A lone tryptophan, one residue from the end of the chain, marks the binding site on this target, an HTH LytTR-type domain-containing protein from Prevotellaceae. The site also takes in helices, a short strand and several loops.

Target sequence: MPTHMKYTIFNRRTELLRVPLAKAMFYEAYGNYCYGVFPNKQKVMLPVGLTTVEEMLHKQAAETAPTFLRIGKRYIVNADMIVQVNLTNHKLVLSDFEHEGNFALPMSKEALKTIKRLYEDNTLWK

Starting nanobody (VHH) sequence: QVQLQESGGGLVQAGGSLRLSCKASGITNQIAYVTWYRQAPGKERELVALINILDEVKTVDSVKGRFTISRDNVQNTVYLEMNNLKPEDTAVYYCNAVVIFRRGGYWGQGTQVTVSS

Predicted complex (target, then binder):
């Protein structure tokens, strides 16, 4: 069955945005709004905040859609893109390994430890 | 594998209270979110509340101030406390577990909540 990409339409007086919310690397809060940051490093300012984006993503949850994690007031991250949880430097590192570079998101050690636990059952190191 | 069992539904008079439980078993440390949905007859399933692994919660506007979601990690159970119930809250309530290593969610079988006037 082919993958169905869903677009969300934000229709404003001076612009229309057609955004595939589930393709983002992460979302970052900006006042009452947020930015969606995509693998090609494009930033798209959305006319809604993270709480609304979180709700929209959950309504789009399907067997093929990635899992997004709300992290405090600042971020929603695409868990499929997490490549490193760096406790020493207080960073969550995201990459799709297709586009050059990565994204290093600062966050608390408490949040990082919690995220790390989601992945520990698949650890290759003993 | 994650298994979910909802409980706590029933018949209640308007203004009353119920507490729903969603007990998880299996590989529960991989659950990223537990979400409550509800579906009234002839209507689409709608999000009610969610809680993530950081204990960050969200309730939708229609139940804000009336419903509270919480988690007991010892019992592997997520609760939905429903207060000041109204007839429009009548629905089958489902919990859903989102796990990052398996696309899609795991669903419980649902529990009926009926609010009489």
């Amino acid at each position: 069955m082919p993958t169905h990409m869903k677009y969300t339409i934000f229709n404003r007086r001076t612009e229309l945005l057609r955004v595939p919310l589930a393709k983002a690397m992460f979302y970052e809060a900006y006042g009452n709004y947020c930015y969606g940051v995509f693998p090609n490093k494009q930033k798209v300012m959305l006319p809604v905040g993270l709480t609304t984006v979180e709700e929209m993503l959950h309504k789009q949850a399907a067997e093929t859609a990635p899992t997004f994690l709300r992290i405090g007031k600042r971020y929603i991250v695409n868990a499929d893109m997490i490549v490193q949880v760096n406790l020493t430097n207080h960073k969550l590192v995201l990459s799709d390994f297709e586009h050059e570079g990565n994204f290093a998101l600062p966050m608390s050690k408490e949040a990082l430890k919690t995220i790390k636990r989601l992945y520990e059952d698949n650890t290759l190191w003993k | 594998q994650v298994q979910l069992q909802e409980s706590g539904g029933g018949l209640v008079q308007a203004g009353g209270s119920l507490r729903l439980s969603c007990k998880a078993s299996g590989i529960t440390n991989q659950i990223a979110y537990v979400t409550w949905y509800r579906q009234a007859p002839g209507k689409e399933r709608e999000l009610v509340a969610l809680i993530n692994i950081l204990d960050e919660v969200k309730t939708v506007d229609s139940v804000k101030g009336r419903f509270t979601i919480s988690r007991d990690n010892v019992q592997n159970t997520v609760y939905l406390e429903m207060n000041n119930l109204k007839p429009e809250d009548t629905a089958v309530y489902y919990c859903n577990a989102v796990v990052i290593f398996r696309r899609g969610g795991y669903w419980g079988q649902g529990t009926q909540v009926t609010v009489s006037s």

Residues are numbered sequentially along each chain, with no antibody numbering scheme, and every swap was made in the binder. Each mutant was built from and compared with the working design, the best sequence up to that point. The structures were computed, so every effect on binding is a prediction and not a measurement.

## Mutant 1: V99I

Val99 in CDR3 only grazed target Thr67. Swapping it for isoleucine gave a predicted loss. The mutant could not be placed reliably on the target, so no contacts explained why one extra carbon mattered.

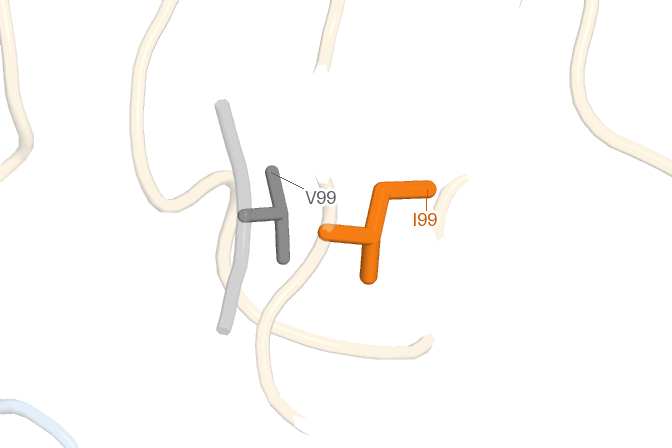
V99I, with no target residue near enough to draw; close-ups show the old side chain in gray, the new one in orange and target residues in blue. The close-ups each come from a single predicted structure, whose polar contacts are dashed; the discussion ignores those that don't recur across predictions.

## Mutant 2: A32E

Glutamate replaced Ala32 of CDR1, which lay lightly against target Thr67, Leu69 and Leu118. The result was a predicted loss, with no dependable model of the complex. A carboxylate probably suited these largely nonpolar neighbors poorly, since it would shed water without gaining a charged partner.

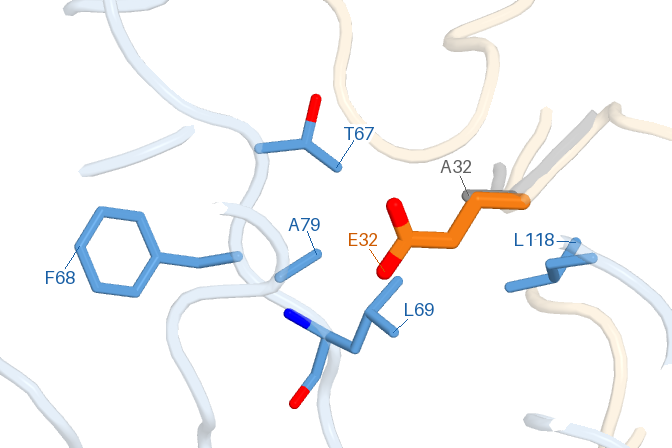
A32E laid onto the earlier design's pose, near target Thr67, Leu69 and Leu118.

## Mutant 3: N29D/F101W

Before these swaps, Asn29 in CDR1 hydrogen-bonded to target Asp121, and Phe101 in CDR3 rested on target Asn122. Together they brought a predicted loss and left the binding geometry uncertain. Repulsion between aspartates or the bulk of tryptophan could have been responsible, but neither swap was tested alone.

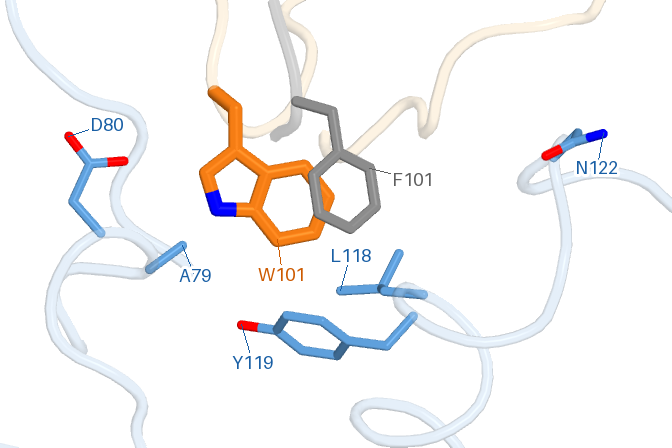
F101W near target Asp80, Leu118, Tyr119 and Asn122.

## Mutant 4: L50I

Leu50 in CDR2, which sat against target His58, became isoleucine. A predicted loss followed, and no convincing placement emerged. The two side chains have nearly the same size and chemistry, so the position of the branch may have mattered.

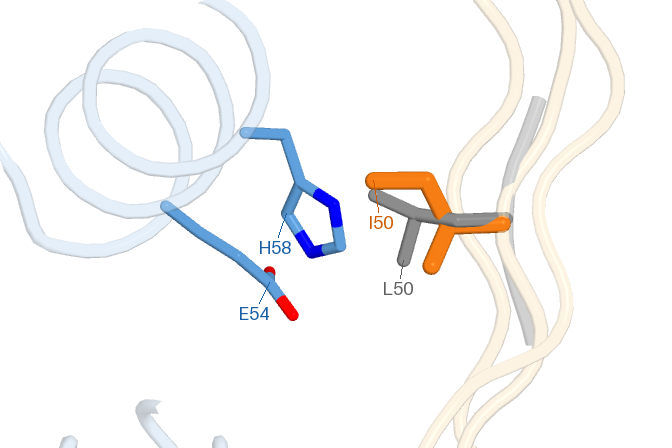
L50I beside target Glu54 and His58.

## Mutant 5: K58L

Leucine replaced the binder's Lys58, a CDR2 residue that touched Thr51 and Glu55 on a target helix and formed a salt bridge with the latter. The predicted gain was large, and this mutant became the working design.

Leu58 lay against target Glu54 and Glu55. Binder Glu56 reached target Arg70, while binder Tyr33 exchanged target Leu69 for Thr67 and lost its hydrogen bonds to target Glu54 and the Arg70 backbone. Exposed salt bridges often contribute little because water competes for both charges, and leucine may have done more by covering the hydrocarbon portions of the glutamates.

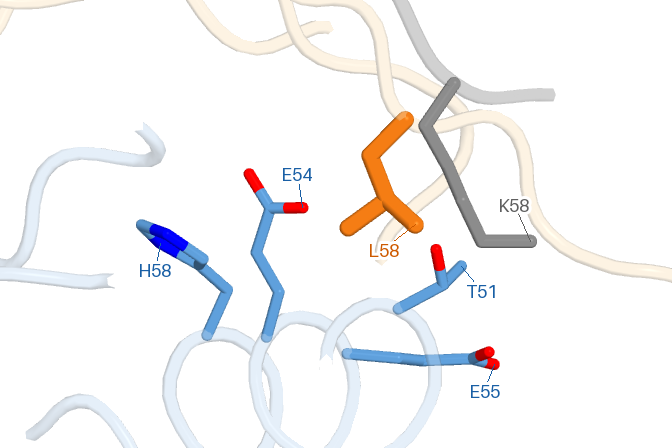
K58L with target Thr51, Glu54, Glu55 and His58.

## Mutant 6: Y33T/I53L

This pair altered Tyr33 in CDR1, then touching target His58 and Thr67, and Ile53 in CDR2, which met target Thr114 and Leu118. It produced a predicted loss.

Thr33 scarcely reached His58, whereas Leu53 kept both partners and added target Ile115. New contacts elsewhere, including a hydrogen bond from the binder's Val99 backbone to target Thr67, did not compensate. Lost packing at position 33 was a plausible cause, though the swaps could not be separated.

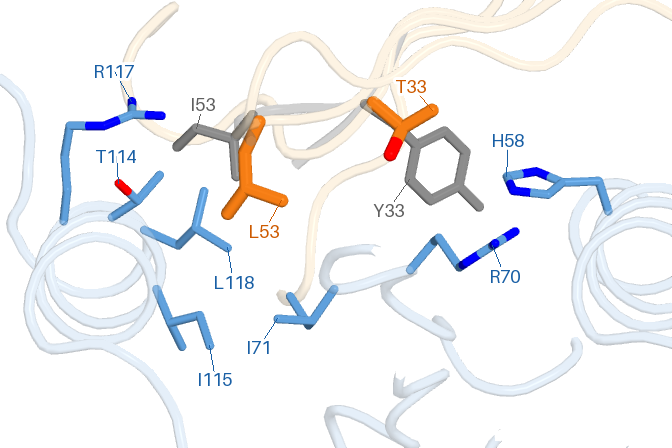
Y33T/I53L with target His58, Thr114, Ile115 and Leu118.

## Mutant 7: N52D

Asn52 in CDR2 hydrogen-bonded to the backbone of target Arg70. Changing it to aspartate caused a large predicted loss. Asp52 merely brushed Arg70, and binder Glu56 lost its hydrogen bond to the target Gly72 backbone. Asparagine's side chain can donate a hydrogen bond and a charged aspartate's cannot, which probably explains why so similar a shape could not substitute.

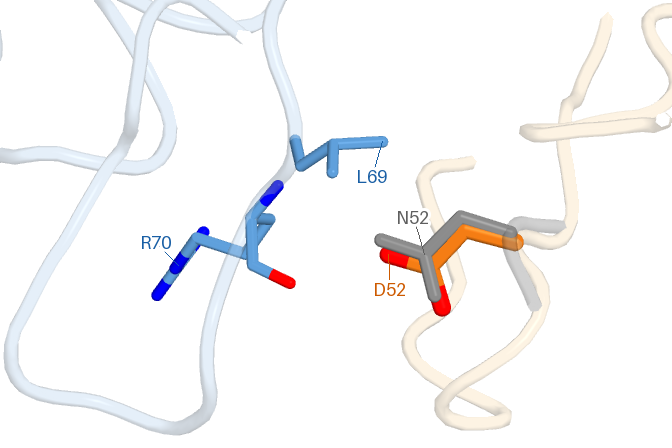
N52D beside target Leu69 and Arg70.

## Mutant 8: Q30M

Methionine took the place of Gln30 in CDR1, which made glancing contact with target Leu118 and Glu120. The outcome was a predicted loss. Met30 only skimmed Leu118, so the swap may have left a flexible, nonpolar side chain exposed for little return.

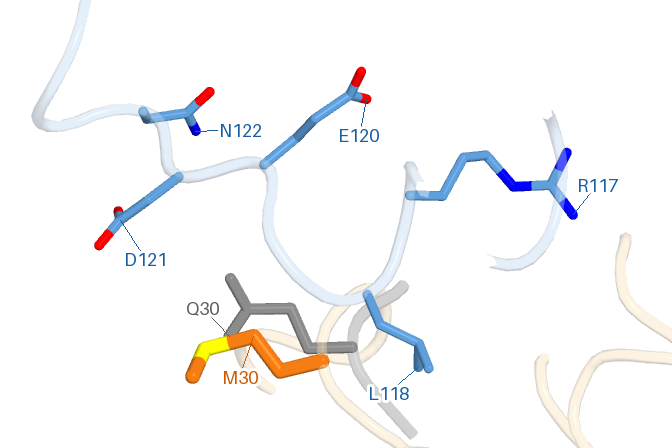
Q30M near target Arg117, Leu118 and Glu120.

## Mutant 9: G104D

Gly104 in CDR3 shared a backbone-to-backbone hydrogen bond with target Glu63. With aspartate there, predicted binding was essentially unchanged, and the swap was not kept. Asp104 sat near the like charge of Glu63, while binder Tyr33 recovered its hydrogen bonds to target Glu54 and the Arg70 backbone. These effects may have offset each other.

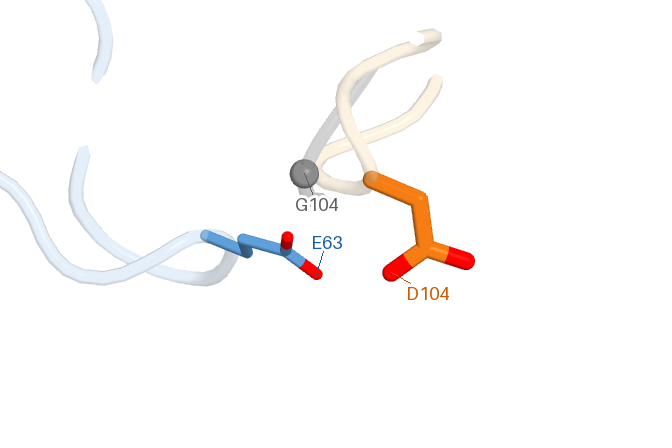
G104D beside target Glu63.

## Mutant 10: Q30P

Gln30, still at the fringe of target Leu118 and Glu120, was changed to proline. This yielded a predicted gain, and Q30P joined K58L in the working design.

Pro30 settled against target Arg117 and Leu118, and binder Leu47 added contact with target His58. Since methionine had not helped, nonpolar character alone was an unlikely explanation. Proline's compact ring probably fitted better, and it may also have restrained CDR1 in a useful shape.

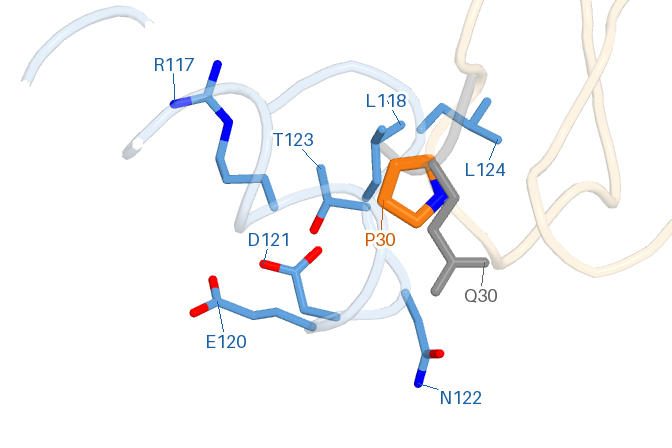
Q30P with target Arg117, Leu118, Glu120 and Thr123.

## Mutant 11: Y33I/I53V

Smaller side chains replaced both Tyr33, which touched target His58 and Thr67, and Ile53, which touched target Thr114 and Leu118. A predicted gain resulted, and both swaps were carried forward.

Ile33 met target Thr67 and Leu69, and Val53 kept the earlier partners. Binder Ala32, Phe101 and Trp107 gained contacts with target Leu118, Tyr119 and Ala61, respectively, although others lapsed, including that of binder Pro30 with target Arg117. Compact nonpolar residues may have let the loops seat more closely, but neither swap could be credited alone.

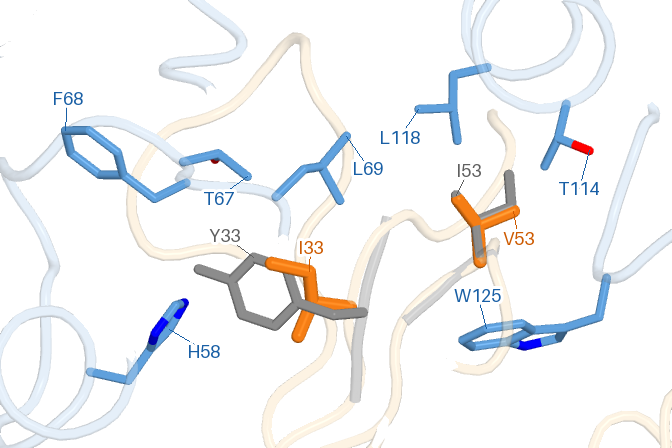
Y33I/I53V with target Thr67, Leu69, Thr114 and Leu118.

## Mutant 12: R103K

Arg103 in CDR3 lay along target Thr64, Ala65 and Pro66, hydrogen-bonded to the Thr64 backbone and formed a salt bridge with target Asp80. Lysine made little predicted difference, so the working design kept arginine. Lys103 retained only the salt bridge, suggesting that positive charge mattered more here than the loop contacts.

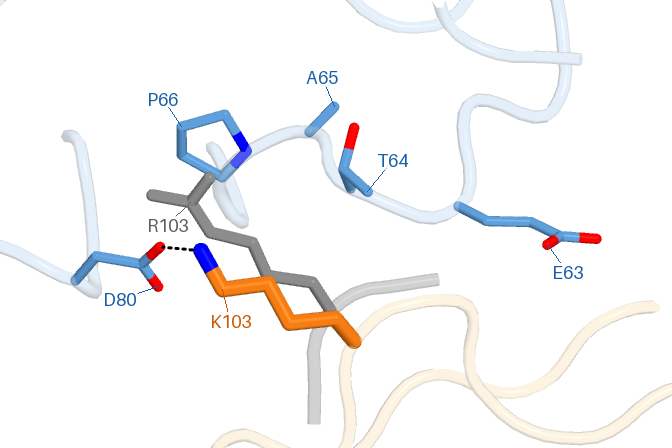
R103K with target Thr64, Ala65, Pro66 and Asp80.

## Mutant 13: G104R

Arginine replaced Gly104, which by now only brushed target Ala62 and Glu63. The predicted loss was large. Despite the nearby glutamate, Arg104 found no stable partner. Binder Leu47 and Val60 lost contact with target Glu55, as did binder Ala32 with target Leu118. Aspartate had been tolerated in an earlier design, so arginine's length or charge was a likelier cause than a strict need for glycine.

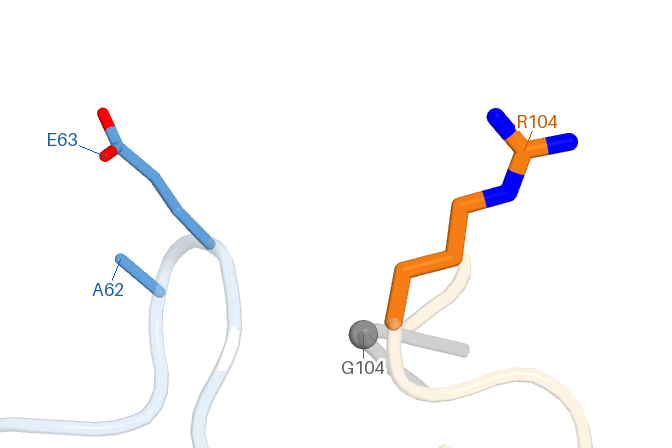
G104R near target Ala62 and Glu63.

## Mutant 14: V53M

Val53, resting on target Thr114 and Leu118, was lengthened to methionine. This led to a predicted loss. Met53 kept both contacts, but binder Pro30 parted from target Thr123 and binder Ala32 from target Leu118. The longer side chain may have disturbed the fit of neighboring CDR1.

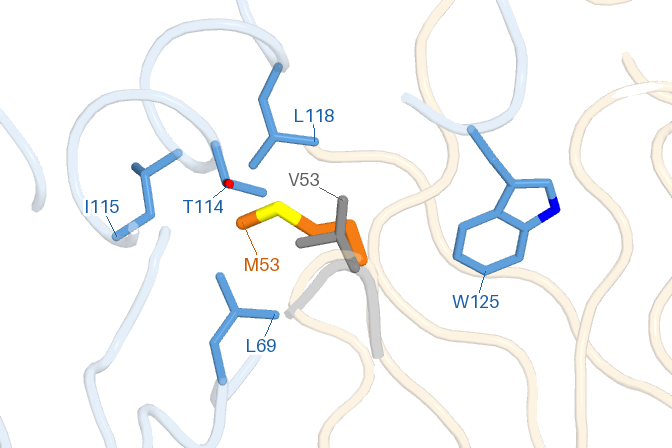
V53M with target Leu69, Thr114, Ile115 and Leu118.

## Mutant 15: A32L

Ala32 now sat against target Leu118. Swapping it for leucine left predicted binding about level, and alanine stayed. Leu32 reached target Thr67 as well as Leu118, and binder Val53 added target Leu69. Taken with A32E, this suggested that the position accepted nonpolar bulk more readily than negative charge, without profiting from it.

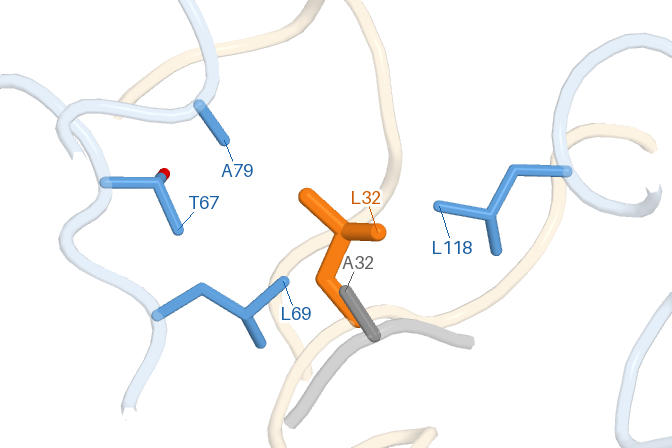
A32L with target Thr67, Leu69, Ala79 and Leu118.

## Mutant 16: I31F/L58E

These swaps changed Ile31 in CDR1, which touched target Trp125, and Leu58 in CDR2, which covered target Thr51, Glu54 and Glu55. They gave a large predicted loss, and the complex could not be modeled with confidence. Repulsion between the new glutamate and the target's acidic helix was a likely cause, although phenylalanine might also have crowded the tryptophan.

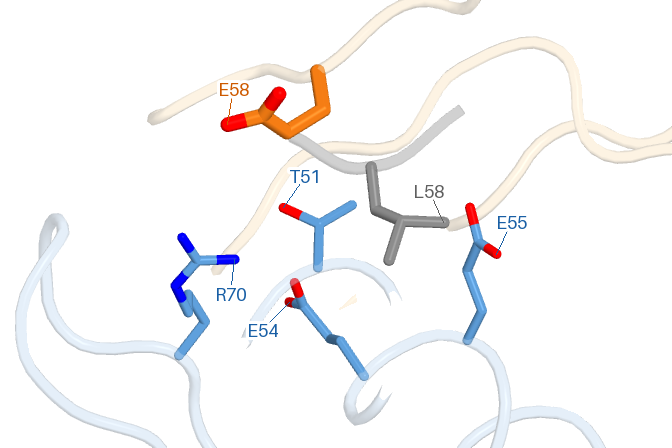
L58E with target Thr51, Glu54, Glu55 and Arg70.

## Mutant 17: L58Y

Tyrosine replaced Leu58 at its contact with target Thr51, Glu54 and Glu55. A large predicted loss followed. Tyr58 kept Thr51 and Glu55 and hydrogen-bonded to the latter, but no longer covered Glu54. In the binder's framework, Tyr37 lost its hydrogen bond to the target His58 backbone, and Leu47 and Val60 came away from target Glu55. The bulky ring probably displaced more than its new bond repaid.

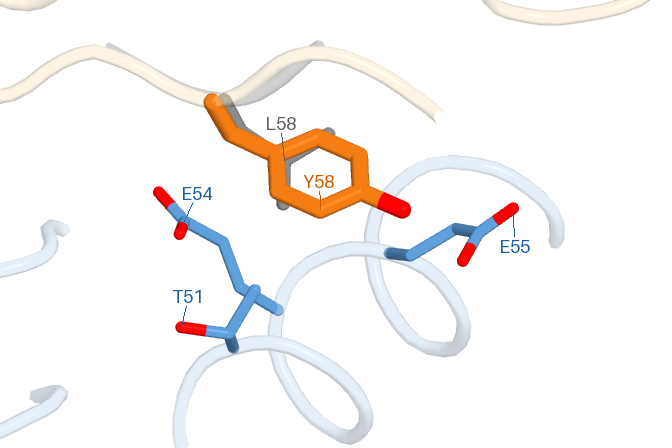
L58Y with target Thr51, Glu54 and Glu55.

## What the predictions favored

The best design was mutant 11, carrying Q30P/Y33I/I53V/K58L. Its interface was modeled with confidence, and it showed a large predicted gain over the start.

Final sequence: QVQLQESGGGLVQAGGSLRLSCKASGITNPIAIVTWYRQAPGKERELVALINVLDEVLTVDSVKGRFTISRDNVQNTVYLEMNNLKPEDTAVYYCNAVVIFRRGGYWGQGTQVTVSS

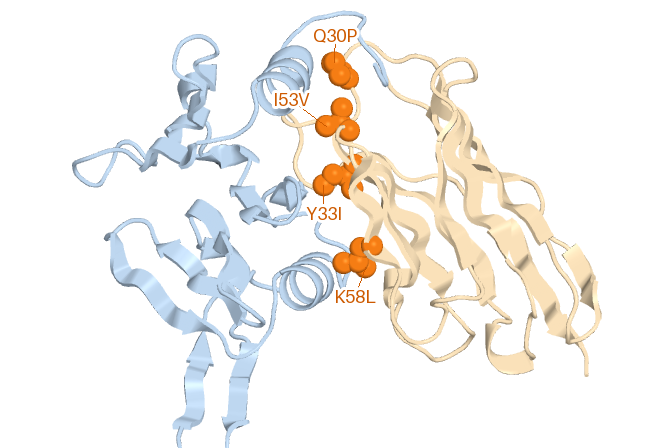
The final complex, with the target in pale blue, the binder in pale orange and the Q30P/Y33I/I53V/K58L side chains as orange spheres.

The predictions favored compact nonpolar side chains on the binder. Leucine at 58 suited the helix bearing target Glu54 and Glu55, and proline at 30 suited the surface around target Leu118. Isoleucine at 33 and valine at 53 were favored as a pair, the first meeting target Thr67 and Leu69 and the second target Thr114 and Leu118. Binder Ile31, Val34, Arg71 and Asn73 gathered around target Trp125, though their separate contributions went untested.

The predictions also favored keeping the binder's Asn52 amide against the target Arg70 backbone, along with binder Leu50 and Val99. Either arginine or lysine served at 103, opposite target Asp80, and either alanine or leucine at 32. The residues to avoid were lysine, tyrosine and probably glutamate at 58, aspartate at 52, glutamate at 32, methionine at 30 or 53, and arginine at 104.